# Nanobody substitutions against an ArsR family transcriptional regulator

The target was a transcriptional regulator of the ArsR family, possibly a single domain of the full protein. The site was mostly helical, with exposed hydrophobic side chains among polar and charged ones, notably lysines.

Target sequence: MKLLDVAAILKVLGDPTRLKIIKILSDNKERCACELLATFDITQPTLSHHMKILNNFKLVKTKKAGVWNYYTLNRKTMEELKNYMDDLFNTGA

Starting nanobody (VHH) sequence: QLQLVESGGGLVQAGGSMRLSCAASRNIVDYVVGWHRQAPGKQRELVAKIVAIGTDYADSVKGRFTISRDNTKNTVYLQMNSLKVEDTAVYYCAAEEIETEETYWGQGTQVTVSS

This is the structural model for those sequences.
């Protein structure tokens, strides 16, 4: 994971709704779009926009089952981000 | 206005290789950049896309095509190996702005694979 990639991911996570979605998914439970809509005061198109962005940046995994989308956190991406930030914050220690 | 210029297309024999380039007029690191293709009489289809660390490929090209990015040159590449006649198409570079979903297209480059 390179500096400019991390910068782009951090910009995506800088949106409060997207950050809260990541926090909700951090318990590693699969959540349907219906659960996320019930949690936020946003429209379905707005949620779909956020989830498309998170999926494209490989921050979440998306599964379609019937009429619903289901989401989980992409732990590989999160671990790579964590490792980068750990290195950044521990420079000179 | 983001501008995209494709290059690298041409004629190649089946089994051969070719690399397409998409040069952007500015930094595209936070765009979803993709290659699409349109064969005669068919609908345009996504071939590959890249954003940050993420890449995705159409099933028909997995293992043969590789999308990559050089952020110092604002350029996205499509390396095409083991080319088949059915890969013949006009290839378009597209960049989608994340927050607005506005999509910018290049003019396209022809790839012709001869048997």

Numbering is sequential along each chain and follows no antibody scheme. Every binding outcome here was computed from the interface of a predicted structure, and nothing was measured.

In the starting model, the binder's CDR1 lay against target Leu4 and Lys11, while CDR2 covered target Asn56, Phe57 and Lys58. CDR3 touched target Ile53 and Phe57 and formed salt bridges with target Arg18 and Lys52.

## 1. Val51Trp

Val51Trp in CDR2 lowered computed binding, and the starting design was retained. Binder Val51 had rested against target Asn56 and Phe57. The mutant could not be placed reliably on the target, so its contacts were unknown, but the indole ring was probably too large for the space valine filled.

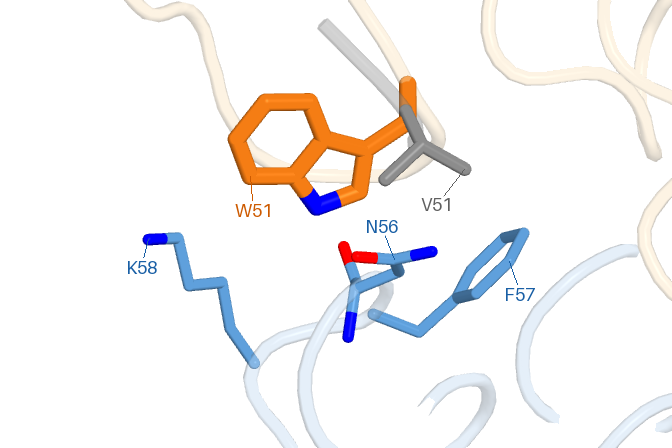
Val51Trp with target Asn56, Phe57 and Lys58, showing the old side chain in gray, the new one in orange and target residues in blue. Only one of the repeated predictions is pictured each time, with dashes for its possible hydrogen bonds; the text goes by what most predictions agree on, which may be fewer bonds.

## 2. Asp30Met

With Asp30Met in CDR1, computed binding went up sharply, and this mutant became the best design so far. Aspartate had formed a salt bridge with target Lys11, whereas methionine packed against both Ala8 and Lys11. Binder Val29 lost its packing on target Leu4. Covering the helix with a flexible nonpolar side chain was apparently worth more than the charge pair.

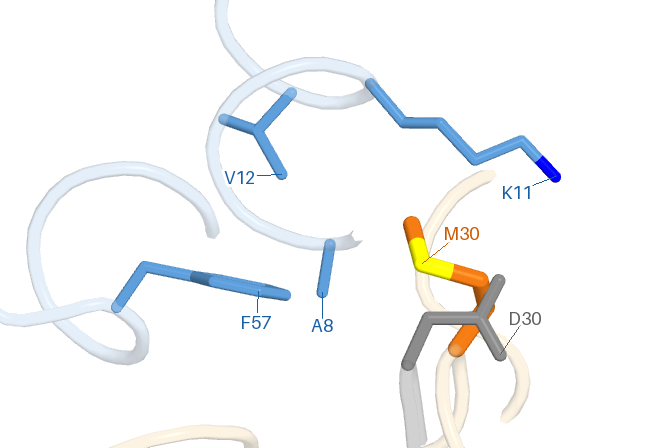
Asp30Met with target Ala8, Lys11, Val12 and Phe57.

## 3. Val51Tyr

Val51Tyr, added to the Met30 design, made binding much less likely by the model and was dropped. Valine's fit against target Asn56 and Phe57 gave way to a complex with no dependable arrangement. As with tryptophan, an aromatic ring seemed too bulky here.

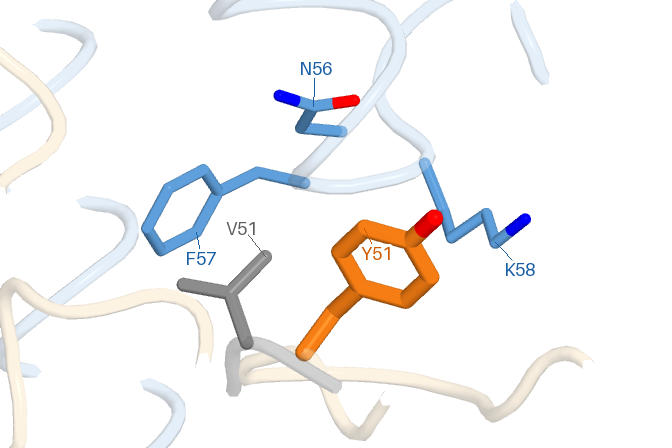
Val51Tyr beside target Asn56, Phe57 and Lys58.

## 4. Glu101Asp

Computed binding went down with Glu101Asp in CDR3, so glutamate stayed. Both acids formed a salt bridge with target Lys52, and the contacts therefore did not explain the difference. Aspartate, one methylene shorter, may have reached the lysine with poorer geometry.

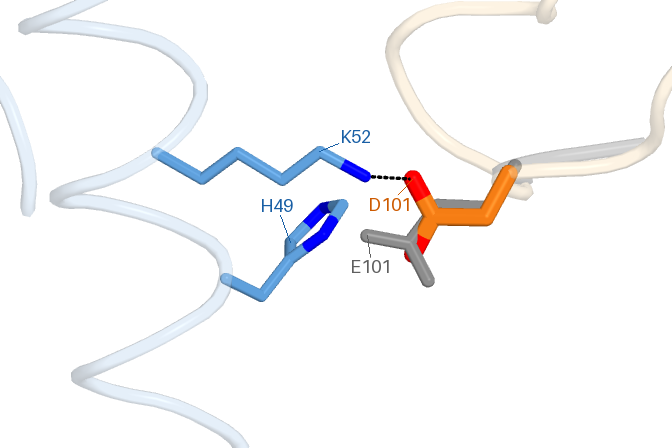
Glu101Asp with target His49 and Lys52.

## 5. Ala52Lys and Ile98Phe

Together, Ala52Lys in CDR2 and Ile98Phe in CDR3 sent computed binding far down, and neither was kept. In the best design so far, binder Ala52 touched target Asp5 and Phe57, and binder Ile98 also leaned on Phe57. The mutant had no trustworthy placement. Larger side chains may have crowded that ring, but the effect could not be assigned to either substitution.

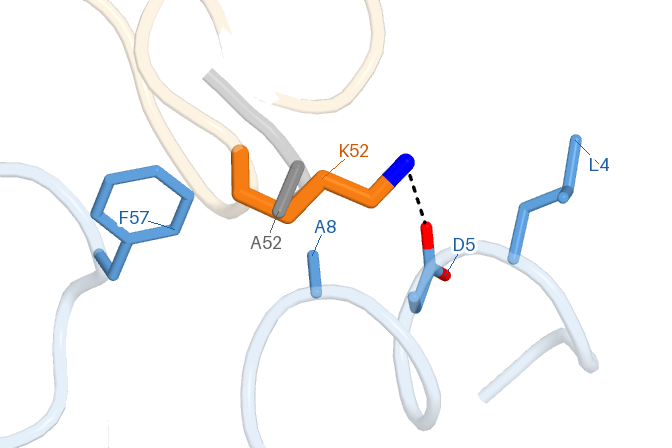
Ala52Lys with target Leu4, Asp5, Ala8 and Phe57.

## 6. Glu101Gln

Glu101Gln caused a large fall in computed binding and was not carried forward. The salt bridge to target Lys52 disappeared, and glutamine instead packed against and hydrogen-bonded to target His49. Binder Val29 also regained its contact with target Leu4. Since glutamine is about the size of glutamate, the loss pointed to the negative charge, in keeping with the milder cost of aspartate.

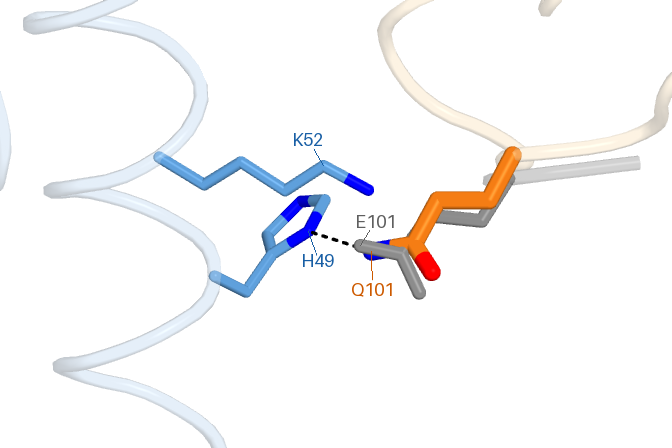
Glu101Gln beside target His49 and Lys52.

## 7. Gly54Ala

By the model, the CDR2 mutant Gly54Ala was less likely to bind, so glycine remained. Glycine had only grazed target Asn56 and Lys58, while alanine packed on Phe57 and Lys58. However, binder Ile53 lost target Thr77, and the backbone hydrogen bond between binder Thr55 and target Lys58 broke. Even a methyl group seemed enough to shift the loop.

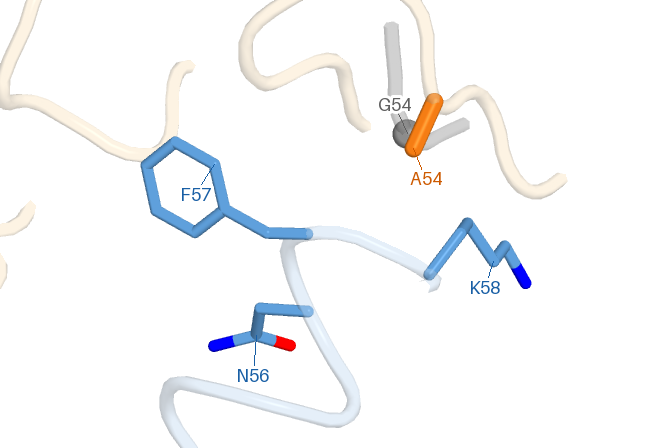
Gly54Ala with target Asn56, Phe57 and Lys58.

## 8. Val29Asp and Ile98Val

Val29Asp in CDR1 combined with Ile98Val in CDR3 raised computed binding, and both joined Met30 in the best design so far. Binder residue 29 made only marginal contact with target Leu4 and Ala8 before and after. Binder Val98 packed on target Ile53 as well as Phe57, and binder Met30 gained contact with Phe57. A closer fit around that ring was a plausible cause, although neither substitution was tested alone.

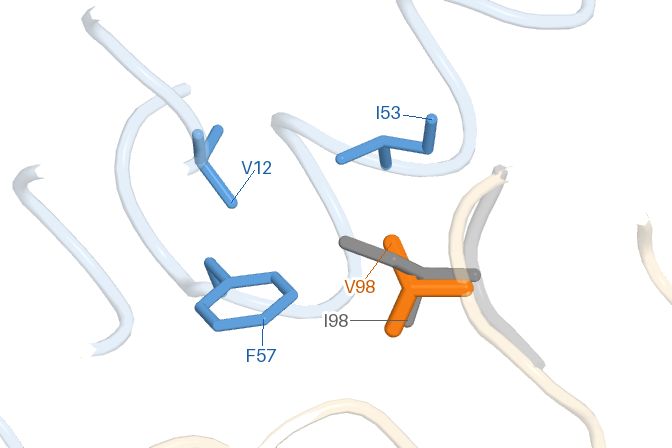
Ile98Val with target Val12, Ile53 and Phe57.

## 9. Gly54Asn

Gly54Asn drove computed binding steeply down and was set aside. Where glycine had made little contact, asparagine hydrogen-bonded to the backbone of target Asn56 and lay against Lys58. Meanwhile, binder Lys49 lost its hydrogen bond to target Asn56, and binder Ala52 and Ile53 lost their packing on target Asp5 and Thr77, respectively. The disturbance across CDR2 appeared to outweigh the local gain.

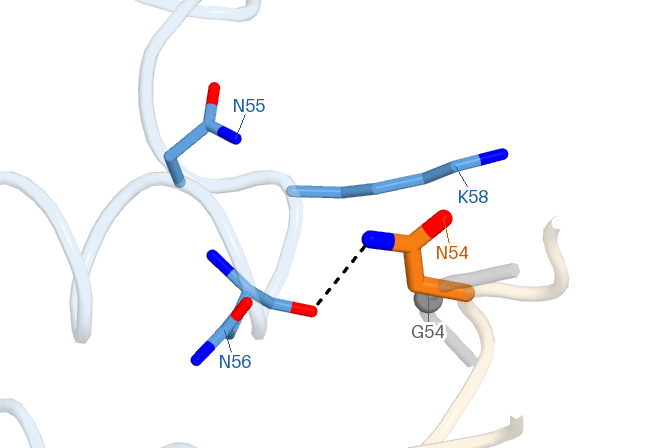
Gly54Asn with target Asn55, Asn56 and Lys58.

## 10. Asp29Gly and Gly54Asp

The mutant carrying Asp29Gly and Gly54Asp was far less likely to bind in the model, leaving the best design so far unchanged. Binder residue 29 still hardly met the target. Binder Asp54 gained packing and a salt bridge with target Lys58, but the hydrogen bonds from binder Lys49 and Thr55 were lost, as was Ala52's contact with target Asp5. This comparison could not separate the two substitutions.

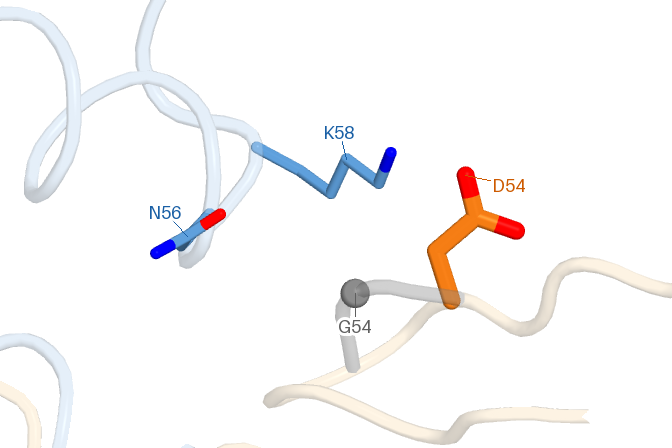
Gly54Asp with target Asn56 and Lys58.

## 11. Glu96Arg

Computed binding fell with Glu96Arg in CDR3, and glutamate was retained. Its salt bridge to target Lys52 was replaced by a positive charge close to that lysine. Repulsion in place of attraction was the likely cause, consistent with the preference for an acid at binder position 101.

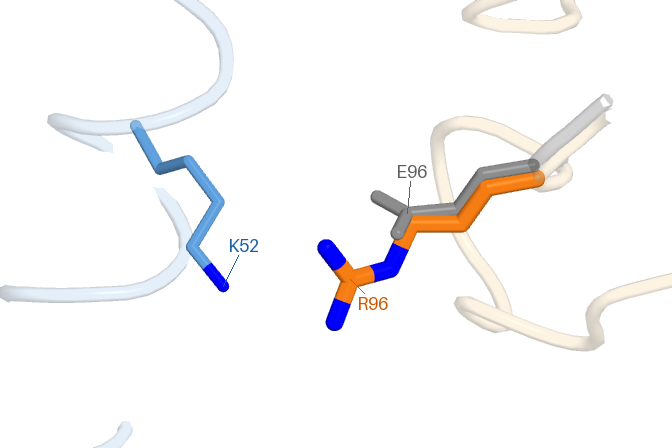
Glu96Arg beside target Lys52.

## 12. Gly54Asp

On its own, Gly54Asp greatly reduced computed binding and was discarded. Aspartate again packed on target Lys58 and paired with its charge, and binder Ile53 gained contact with Lys58 while losing target Thr77. Binder Lys49 lost its bond to target Asn56, and Ala52 its packing on target Asp5. A large drop thus did not require Asp29Gly, and the new salt bridge apparently could not offset a displaced loop.

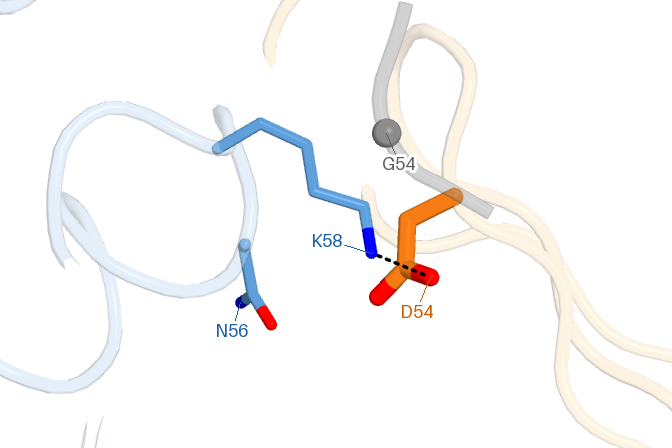
Gly54Asp beside target Asn56 and Lys58.

## 13. Asp29Leu

Asp29Leu made binding more likely by the model and entered the best design so far, alongside Met30 and Val98. Aspartate had only brushed target Leu4 and Ala8, whereas leucine packed against both. A larger hydrophobic side chain presumably suited this nonpolar face of the helix, extending the patch covered by binder Met30.

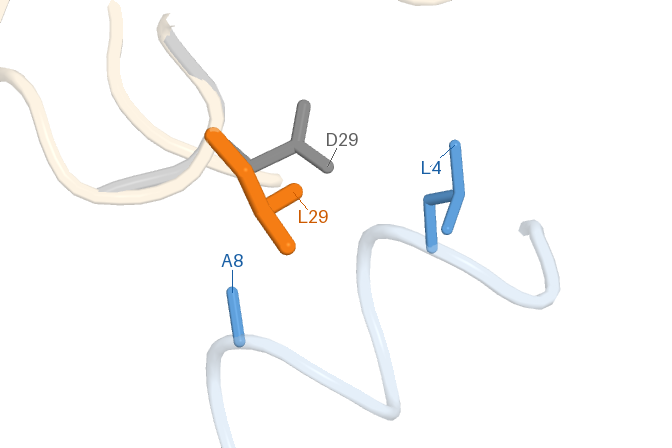
Asp29Leu with target Leu4 and Ala8.

## 14. Val98His

With Val98His, computed binding went down, so valine stayed. Histidine kept the contact with target Phe57 but lost Ile53. Binder Val32 and Ile53 gained packing on target Asn56 and Lys58, respectively, while binder Glu99 came near the like charge of target Asp15. A poorer fit of the polar ring, that repulsion, or both could have been responsible.

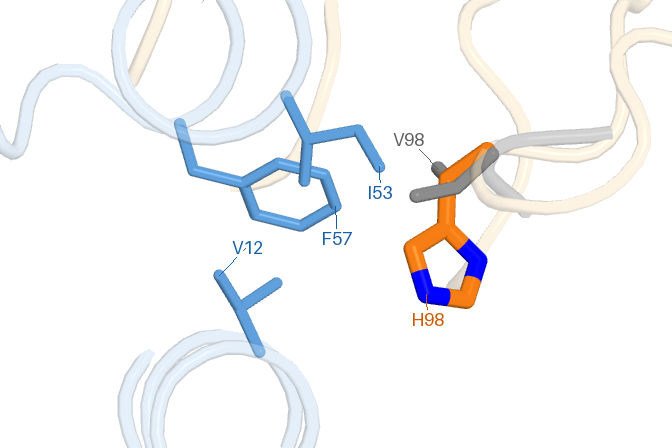
Val98His with target Val12, Ile53 and Phe57.

## 15. Gly54Gln

Gly54Gln left the nanobody much less likely to bind by the model and was not adopted. Glutamine lay against target Lys58, which glycine had scarcely reached, but binder Ile53 lost target Thr77 and binder Thr55 lost its backbone hydrogen bond to Lys58. A longer, more flexible side chain did not seem to relieve the problem at this position.

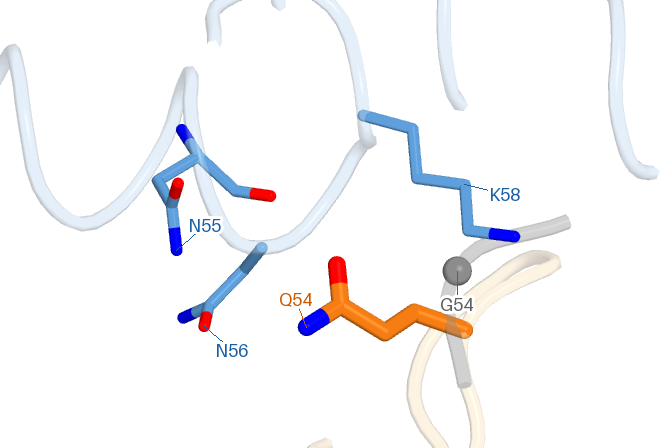
Gly54Gln with target Asn55, Asn56 and Lys58.

## 16. Val32His

Computed binding dropped sharply with Val32His in CDR1, and valine was kept. Neither residue made more than glancing contact with target Asn56, so the effect was probably indirect. Binder Lys49 lost its hydrogen bond to that asparagine, binder Val51 lost target Phe57, and binder Ile53 exchanged target Met1 for Lys58. New packing of binder Leu29 on target Ala7 and Lys11 did not compensate.

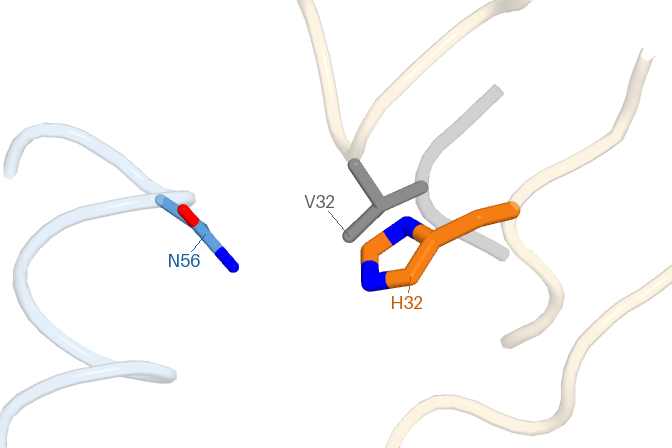
Val32His beside target Asn56.

## 17. Val51Tyr

Val51Tyr, now in the design with Leu29, Met30 and Val98, again brought computed binding far down and was rejected. This time the contacts could be read: tyrosine packed on target Asn56 and Lys58, giving up valine's contact with Phe57. Binder Ile53 picked up target Phe57 and Lys58, but the hydrogen bonds from binder Lys49 and Thr55 were lost. This supported the inference that bulk here unseated CDR2.

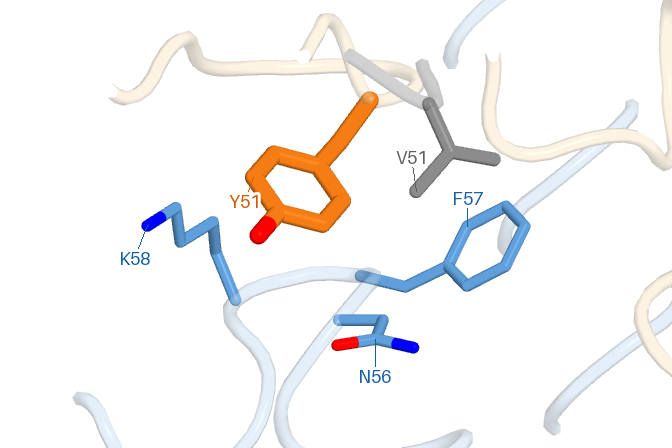
Val51Tyr with target Asn56, Phe57 and Lys58.

## 18. Thr55Gln

Thr55Gln in CDR2 left computed binding essentially unchanged, and the best design so far kept threonine. The backbone hydrogen bond to target Lys58 gave way to a faint contact. That bond therefore seemed dispensable, and its loss alone was unlikely to explain the declines in other mutants.

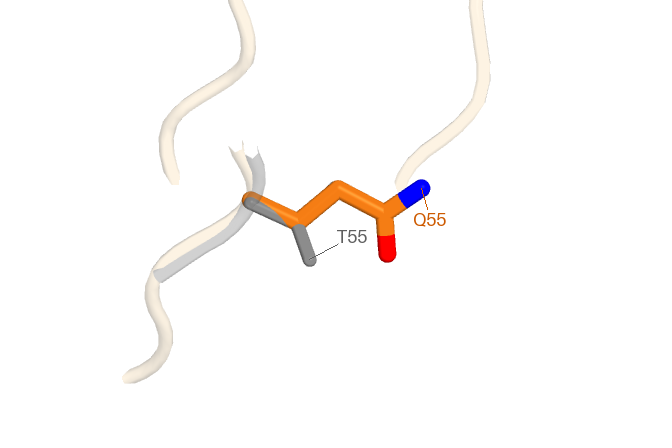
Thr55Gln, with no target residue near enough to be drawn.

## 19. Gly54His

Gly54His lowered computed binding by a wide margin and was not kept. Histidine added packing on target Lys58, but binder Lys49 and Thr55 lost their hydrogen bonds and binder Ile53 lost target Thr77. As with the other replacements, the loop may have needed glycine's small size or its access to backbone angles that other residues disfavor.

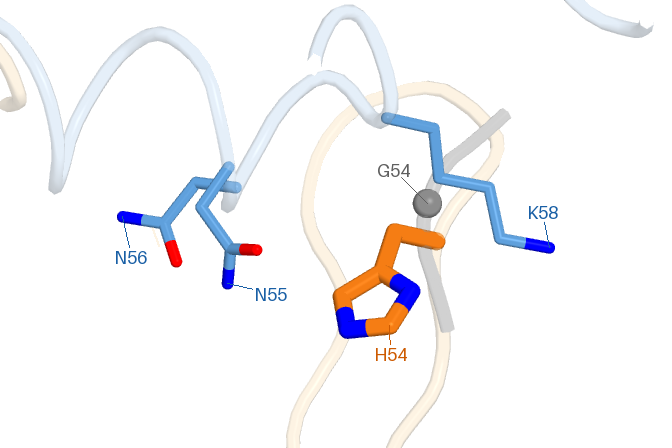
Gly54His with target Asn55, Asn56 and Lys58.

## The final design and what the target wants

The best design overall was mutant 13, which differed from the start by Val29Leu, Asp30Met and Ile98Val. Its computed binding was far higher than that of the starting design, and its interface was predicted with confidence.

Final sequence: QLQLVESGGGLVQAGGSMRLSCAASRNILMYVVGWHRQAPGKQRELVAKIVAIGTDYADSVKGRFTISRDNTKNTVYLQMNSLKVEDTAVYYCAAEEVETEETYWGQGTQVTVSS

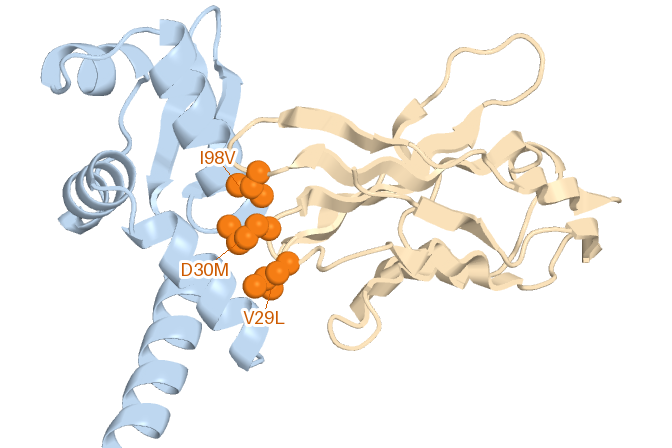
The whole final complex, with the target in pale blue, the binder in pale orange and the side chains that differ from the start as orange spheres.

The predictions favored hydrophobic side chains in CDR1, with binder Leu29 and Met30 covering target Leu4, Ala8 and Lys11. Around target Phe57, they favored compact nonpolar residues: binder Val51, Ala52 and Val98. The evidence was clearest at position 51, since Ala52 was changed, and Val98 introduced, only in double mutants. Opposite target Lys52, they favored glutamates at binder positions 96 and 101.

Other modelled contacts went untested by substitution. These were binder Lys49 with target Asn56, binder Ile53 with target Met1, Asp5 and Thr77, binder Asn71 with target Leu4, and the salt bridges from binder Asp56, Arg69 and Glu99 to target Lys58, Asp5 and Arg18, respectively.

On the binder, the predictions tolerated glutamine at 55 but argued against aromatic residues at 51, histidine at 32 or 98, a positive charge at 96, and a shorter or neutral side chain at 101. Most consistently, they favored keeping Gly54, where every replacement tried added local contact, cost contacts elsewhere in CDR2 and lowered computed binding.